# Reading an antibody interface with a DsrE family protein

An arginine on a strand, with acidic and nonpolar side chains nearby, stands out in this site on a DsrE family protein from the Terrabacteria group. The binder is an antibody Fv. None of these designs has been made or assayed; structures and outcomes alike are computed.

Target sequence: MAASEQSTLVVLTTGKEAFVRANAVLQMTLMVRKTGGMAVELLLLGPGVEILRSNQKNSAQFEQQLGELRRAGVRISVCEVSLANLGLTRDQMFDADVVKGGVEVGTRVGQGWNVLTF

Starting binder: VH: QVQLVQSGAEVKKPGASVKVSCKASGYTISNYDIHWVRQAPGQGLEWMGYITISIGYITYNEKFRGKATMTSDTSASTAYMELSSLRSDDTAVYYCARKSYTSRALDYWGQGTTVTVSS VL: DIVMTQSPSTLSASVGDRVTITCKASQDISAFLAWYQQKPGKAPKLLISQATTLQSGVPSRFSGSGSGTEFTLTISSLQPDDFATYFCQQYLYKPWTFGQGTKLEIK

Predicted complex (target, then binder):
Amino acid sequence: MAASEQSTLVVLTTGKEAFVRANAVLQMTLMVRKTGGMAVELLLLGPGVEILRSNQKNSAQFEQQLGELRRAGVRISVCEVSLANLGLTRDQMFDADVVKGGVEVGTRVGQGWNVLTF
Amino acid sequence: QVQLVQSGAEVKKPGASVKVSCKASGYTISNYDIHWVRQAPGQGLEWMGYITISIGYITYNEKFRGKATMTSDTSASTAYMELSSLRSDDTAVYYCARKSYTSRALDYWGQGTTVTVSS
Amino acid sequence: DIVMTQSPSTLSASVGDRVTITCKASQDISAFLAWYQQKPGKAPKLLISQATTLQSGVPSRFSGSGSGTEFTLTISSLQPDDFATYFCQQYLYKPWTFGQGTKLEIK
């Protein structure tokens, strides 16, 4: 059902210094997916990559929120350059598809997706 | 023109290993992920995992962790997959494929490498 | 693991027929589905990505539809070159998984 004429890429650049904002954006992303009837992807970029770190103060909360997003069918990706800059290894992070962040954004803009950056 | 050319067919004994190569041309290999997919005789396709060549990250289908080792040599524009401790049920055609960064699907495939494991 | 179930497993049809192949995912995969064509002895060829987007160079008689758990590949007027095996594939949840295939044969 749902004629999904629109798709949305949410780019989250907010790191650990703004966890309240990050939580709100994750909740908004879930609601866009649940209520909008469209494909939704989440790209973690720059400081936003820290949301994936599996051994930090808020890891349990982020793991729950990321799990909700995955179960709702939101694709979660992370910028490879941002990962390298933070030295975050596969063992230290929750699951996400590793992508070239700039290519990801440019591609979705070219495809006519809604691109929301936080 | 993008092309992936794989190494030739291999016949191996159980317990041996094999290293399949996948040479890319027509693009810069480190700009794209290389996936490996197998197809046993008369069977469907099974995704094995991929390597993010630019940073050396490997994402396995957990079924193949420890069985397959994925590497690359950017200067040779080549990706590799090594299969260890071969058994008869490893007999299959092994494909490399490039993931499109626009569609995320596998848009270019190598011709396949037949690996036969028999005693 | 997400199970992708195709139907039918084998389809006999004549040149000019409109044919449909269905693919059902065991859970909601949004639009993260691709269709491949494979001829004997050859590698798969990408036809459709993101459920509906036709790959460049693929004839317009091919189309895809669906989202969530049910997807359809349609060939509007079958040509001799279209007799092959067709696979769907989901690429949202790891491990990425393929359907078992639908063999399209000449009647």

Numbering is sequential along each chain, not by an antibody scheme. Binder residues are marked heavy-chain or light-chain, and all others belong to the target. Each candidate is built from and compared with the template, the best design so far.

## 1. Heavy-chain N31R

Q: What does heavy-chain N31R do in CDR-H1?

A: Computed binding goes down sharply. The asparagine only grazes Lys100, and the mutant cannot be placed reliably. Repulsion between arginine and that lysine is a possible cause.

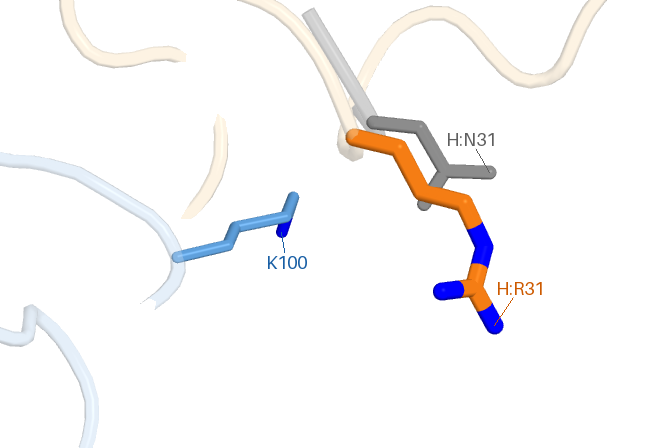
Heavy-chain N31R overlaid on the template's pose, with the old side chain gray, the new one orange and target Lys100 blue. Here and below, any dashes link polar atoms that lie close in one sampled model; the discussion ignores those that don't recur across predictions.

## 2. Heavy-chain T52F with light-chain D28E and K94R

Q: How does heavy-chain T52F fare alongside light-chain D28E and K94R?

A: The candidate ranks lower. In the template, heavy-chain Thr52 brushes Glu80 and Val98, light-chain Asp28 pairs with Arg33, and light-chain Lys94 forms salt bridges with Asp95 and Asp97. Charges are conserved, so shape may matter, but the new pose is uncertain and no mutation can be singled out.

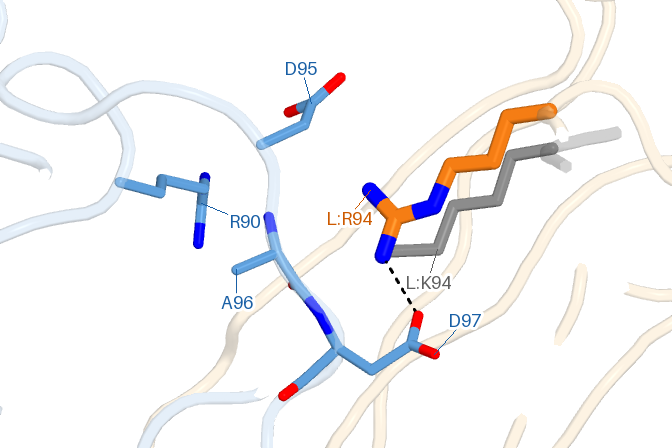
Light-chain K94R with target Arg90, Asp95, Ala96 and Asp97.

## 3. Heavy-chain Y101S

Q: What follows from heavy-chain Y101S in CDR-H3?

A: Computed binding is about unchanged, and the template stays. Tyrosine rests against Val103, whereas serine just reaches Val103 and Thr107. The ring apparently contributes little in this setting.

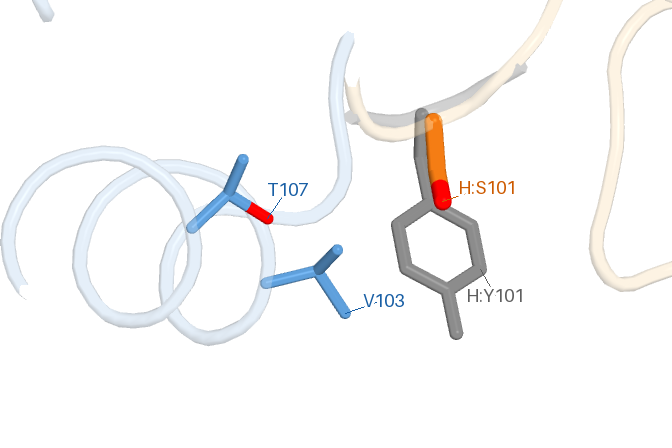
Heavy-chain Y101S with target Val103 and Thr107.

## 4. Heavy-chain Y101T with light-chain S30W and K94N

Q: What happens when heavy-chain Y101T joins light-chain S30W and K94N?

A: The modelled interaction gets much weaker, with no dependable pose. Asparagine lacks the charge that pairs with Asp95 and Asp97, threonine replaces the ring on Val103, and tryptophan may crowd Arg33, Ala39 and Gly73, which serine only skims. Any of these could contribute.

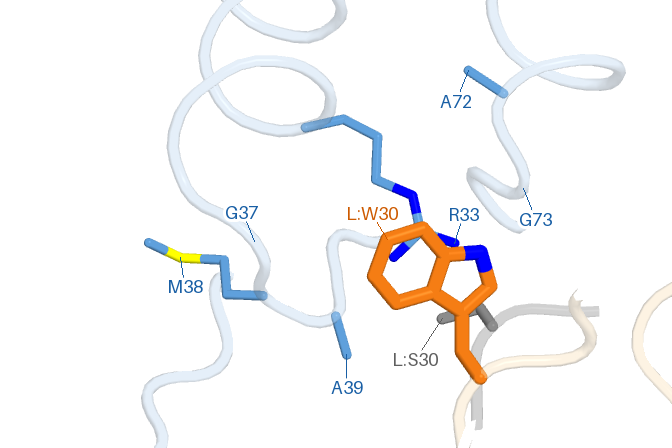
Light-chain S30W with target Arg33, Met38, Ala39 and Gly73.

## 5. Light-chain L92E

Q: How does the complex respond to light-chain L92E in CDR-L3?

A: The mutation is predicted to destabilize it greatly. Leucine lies against Gly73 and Arg75, while the glutamate's contacts are unresolved. A nearby arginine does not guarantee a salt bridge, and this spot may prefer nonpolar packing.

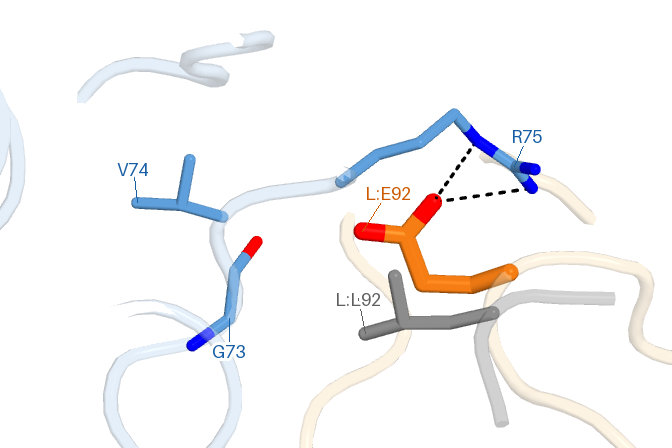
Light-chain L92E with target Gly73, Val74 and Arg75.

## 6. Heavy-chain S30W

Q: Where does heavy-chain S30W, in CDR-H1, rank?

A: It ranks far lower. Serine makes only glancing contact with Lys100, and the mutant has no trustworthy pose. The contacts do not explain so large a loss.

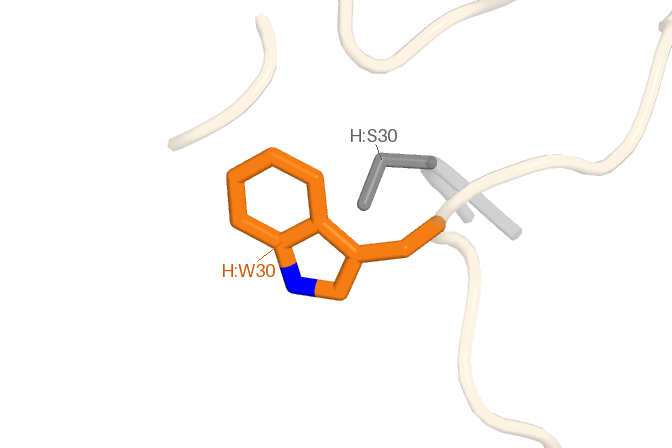
Heavy-chain S30W overlaid on the template's pose, with no target residue close enough to draw.

## 7. Light-chain K94Y

Q: What is the effect of light-chain K94Y alone?

A: It is predicted to weaken binding. Tyrosine removes a positive charge near Arg90 but cannot form the salt bridges to Asp95 and Asp97. Its placement is uncertain, though the result suggests that the lysine's attractions outweigh its repulsion.

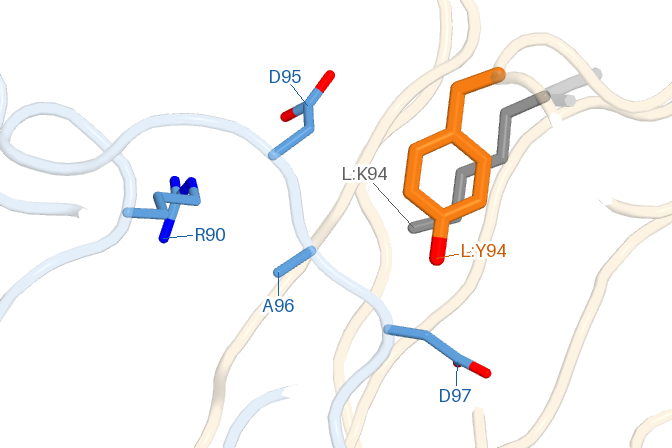
Light-chain K94Y with target Arg90, Asp95, Ala96 and Asp97.

## 8. Heavy-chain K99E and Y101W with light-chain F32M

Q: What comes of combining heavy-chain K99E and Y101W with light-chain F32M?

A: Computed binding goes down steeply. Heavy-chain Lys99 sits near Arg75, so reversing its charge looks attractive. However, the candidate also enlarges the ring on Val103 and removes the one against Glu41 and Arg75. No reliable pose emerges, and the causes cannot be separated.

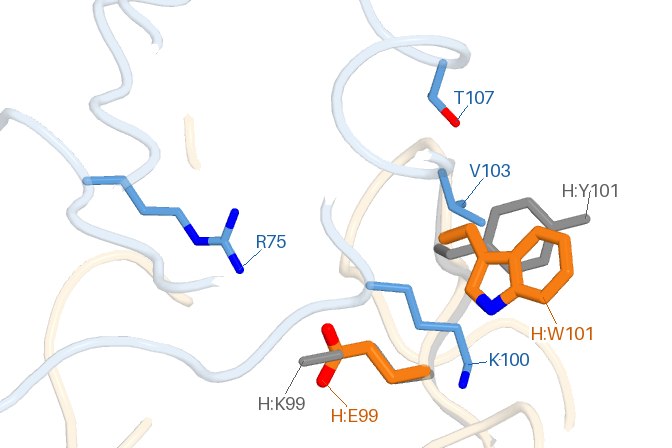
Heavy-chain Y101W and K99E overlaid on the template's pose, with target Arg75, Lys100, Val103 and Thr107.

## 9. Heavy-chain T59V

Q: Does heavy-chain T59V in CDR-H2 change anything?

A: The modelled interaction gets weaker. Threonine hydrogen-bonds to Arg90, and valine is similar in size but has no hydroxyl. Losing that bond is the likely reason, although the new pose is unclear.

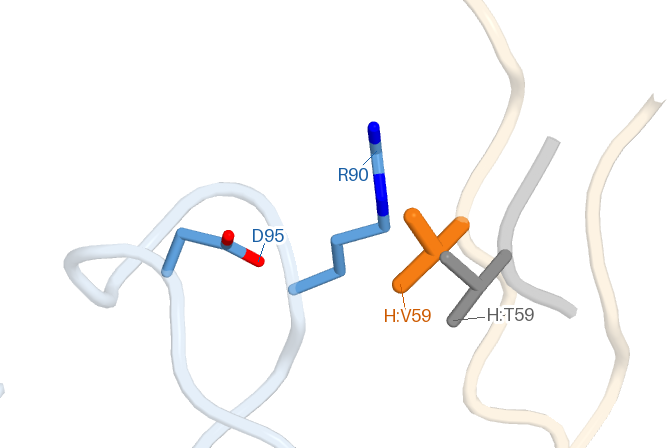
Heavy-chain T59V with target Arg90 and Asp95.

## 10. Heavy-chain T102E

Q: How does heavy-chain T102E fare in CDR-H3?

A: It is predicted to stabilize the complex and enters the template. Threonine hardly reaches the helix bearing Thr107, Arg108 and Gln111. Glutamate settles against Thr107, and its backbone hydrogen-bonds to Arg108 and Gln111. No salt bridge appears, so the benefit may come from how the loop sits.

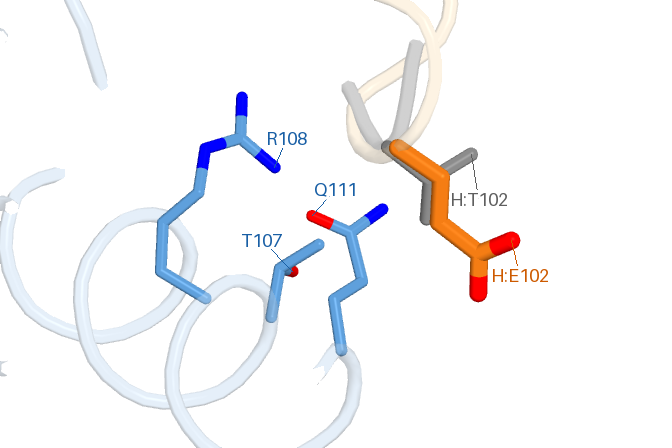
Heavy-chain T102E with target Thr107, Arg108 and Gln111.

## 11. Heavy-chain Y57W

Q: What does heavy-chain Y57W do in CDR-H2?

A: Computed binding goes up, and the mutation is carried forward. Tryptophan gives up tyrosine's hydrogen bond to the Leu88 backbone, keeps the packing against Leu83, Thr89 and Arg90, and adds Met93 and Val98. The broader ring probably covers this largely nonpolar patch better. Elsewhere, light-chain Ser30 gains a bond to the Met38 backbone, and light-chain Phe32 trades Glu41 for Ala39.

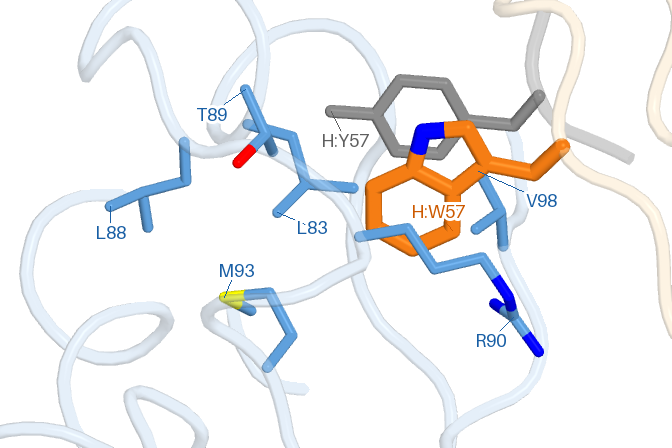
Heavy-chain Y57W with target Leu83, Leu88, Thr89, Arg90, Met93 and Val98.

## 12. Heavy-chain N31Y, K99Q and R104D

Q: How do heavy-chain N31Y, K99Q and R104D perform together?

A: They are predicted to weaken binding. Tyrosine keeps the Lys100 contact, and glutamine removes a like charge near Arg75. Aspartate pairs with Arg75 and Arg108, but forfeits arginine's salt bridges to Glu41 and Glu104 and puts a negative charge beside Glu104. The heavy-chain Tyr101 backbone also loses its bond to Arg108. The charge swap may be a poor trade, but it is not isolated.

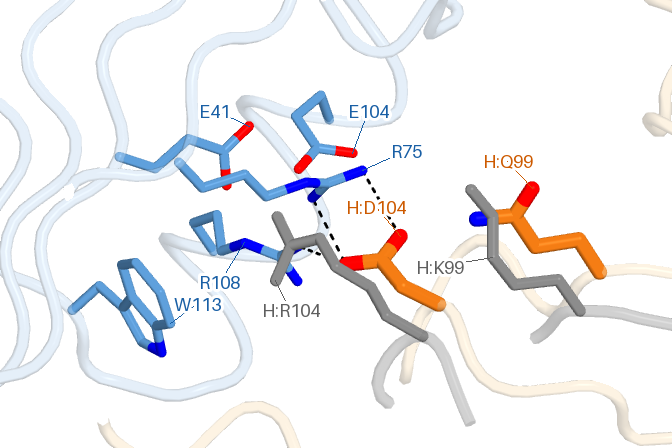
Heavy-chain R104D and K99Q with target Glu41, Arg75, Glu104 and Arg108.

## 13. Heavy-chain E102P

Q: Where does heavy-chain E102P rank?

A: It ranks lower. Proline retains the Thr107 packing but loses the backbone bonds to Arg108 and Gln111, and heavy-chain Tyr101 loses its bond to Arg108. Proline's rigidity may disturb the loop. New contacts from heavy-chain Arg104 to Ser77 and Asp97 apparently do not compensate.

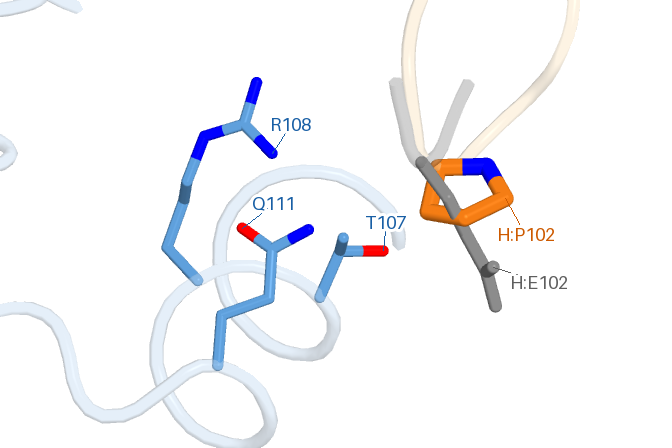
Heavy-chain E102P with target Thr107, Arg108 and Gln111.

## 14. Heavy-chain W57E

Q: What follows from heavy-chain W57E?

A: The modelled interaction gets far weaker, and the binder cannot be positioned with confidence. Although Arg90 offers an opposite charge, glutamate presumably cannot replace a broad ring over Leu83, Met93 and Val98.

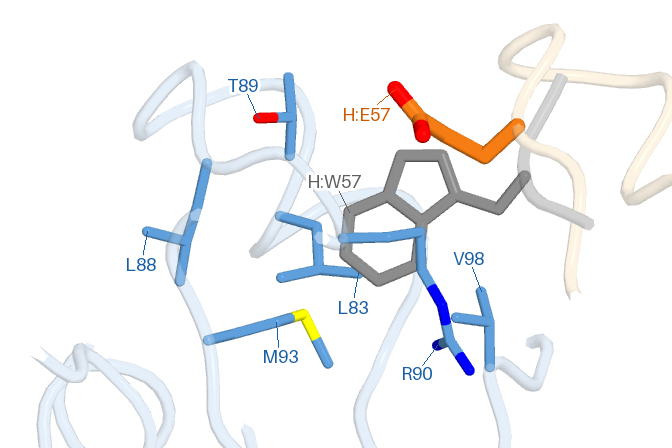
Heavy-chain W57E with target Leu83, Arg90, Met93 and Val98.

## 15. Heavy-chain T52Y with light-chain S30T and Y93D

Q: What happens when heavy-chain T52Y accompanies light-chain S30T and Y93D?

A: The set is predicted to strengthen binding, and all three enter the template. Where threonine rests on Val98, heavy-chain Tyr52 spans Glu80, Val98 and Val99, hydrogen-bonding to Glu80 and the Lys100 backbone. Heavy-chain Tyr50 and Trp57 gain bonds to Asp95.

Light-chain position 30 exchanges its Met38 bond for packing against Gly73. Light-chain position 93 releases Arg70, Arg71 and Gly73, and light-chain Asp28 loses Arg33. The new tyrosine is a plausible contributor, but no candidate tests it alone.

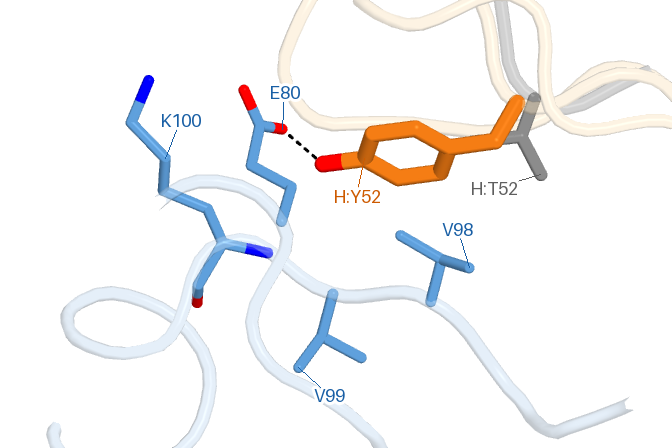
Heavy-chain T52Y with target Glu80, Val98, Val99 and Lys100.

## 16. Heavy-chain Y101F with light-chain F32M and L92I

Q: How does heavy-chain Y101F fare with light-chain F32M and L92I?

A: Computed binding goes down. Heavy-chain Phe101 keeps Glu104 and Thr107 but loses tyrosine's packing with Val99 and Val103 and its hydrogen bonds to Lys100 and Arg108. Light-chain Met32 loses Arg75 and only brushes Gly73, while light-chain Ile92 gains packing against Arg70 and Arg71. Heavy-chain Tyr52 also loses Val99 and Lys100. Since serine is tolerated at heavy-chain position 101 in an earlier template, the missing hydroxyl may not be the cause.

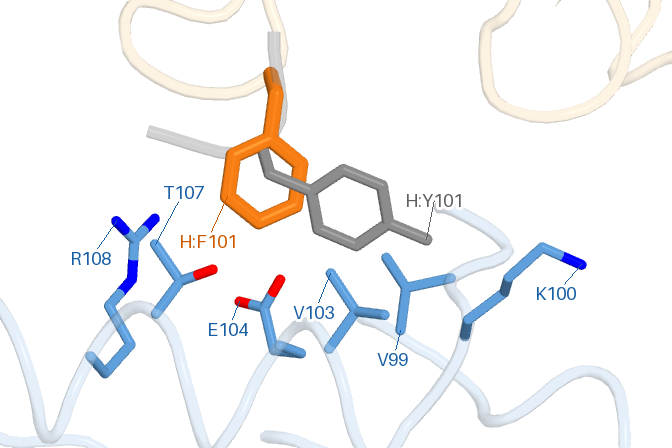
Heavy-chain Y101F with target Val99, Lys100, Val103, Glu104, Thr107 and Arg108.

## The resulting design

Candidate 15 is the best overall and ranks far higher than the start, with a confidently predicted interface. It carries heavy-chain T52Y, Y57W and T102E and light-chain S30T and Y93D.

Final binder: VH: QVQLVQSGAEVKKPGASVKVSCKASGYTISNYDIHWVRQAPGQGLEWMGYIYISIGWITYNEKFRGKATMTSDTSASTAYMELSSLRSDDTAVYYCARKSYESRALDYWGQGTTVTVSS VL: DIVMTQSPSTLSASVGDRVTITCKASQDITAFLAWYQQKPGKAPKLLISQATTLQSGVPSRFSGSGSGTEFTLTISSLQPDDFATYFCQQYLDKPWTFGQGTKLEIK

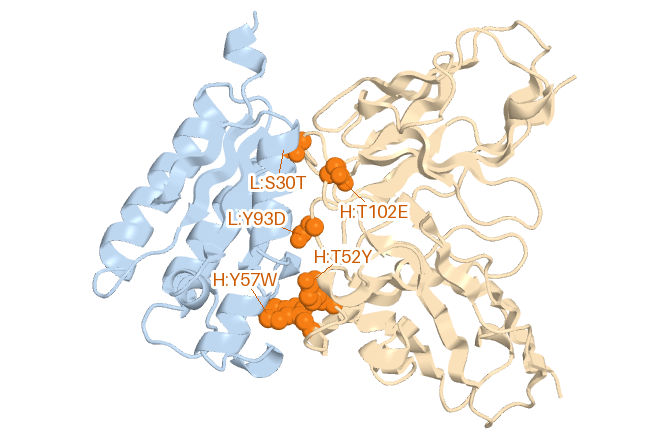
The final complex, with the target pale blue, the binder pale orange and side chains that differ from the start as orange spheres.

## What this target wants

In CDR-H2, the predictions favor aromatic packing edged with hydrogen bonds. Heavy-chain Trp57 covers Leu83, Met93 and Val98, while heavy-chain Thr59 bonds to Arg90 and Asp95. Heavy-chain Tyr52 fits beside Glu80, though its support comes from a combined change.

In CDR-H3, they favor glutamate over threonine or proline at heavy-chain position 102, with the loop backbone bonded to Arg108. Positive side chains appear to suit the acidic patches: light-chain Lys94 at Asp95 and Asp97 and, less certainly, heavy-chain Arg104 at Glu41 and Glu104. Light-chain Phe32 supplies a ring against Arg75, but is never tested alone.

The predictions disfavor glutamate at heavy-chain position 57 or light-chain position 92, despite the nearby arginines. They also argue against tryptophan at heavy-chain position 30, arginine at heavy-chain position 31, and removing the hydroxyl at heavy-chain position 59.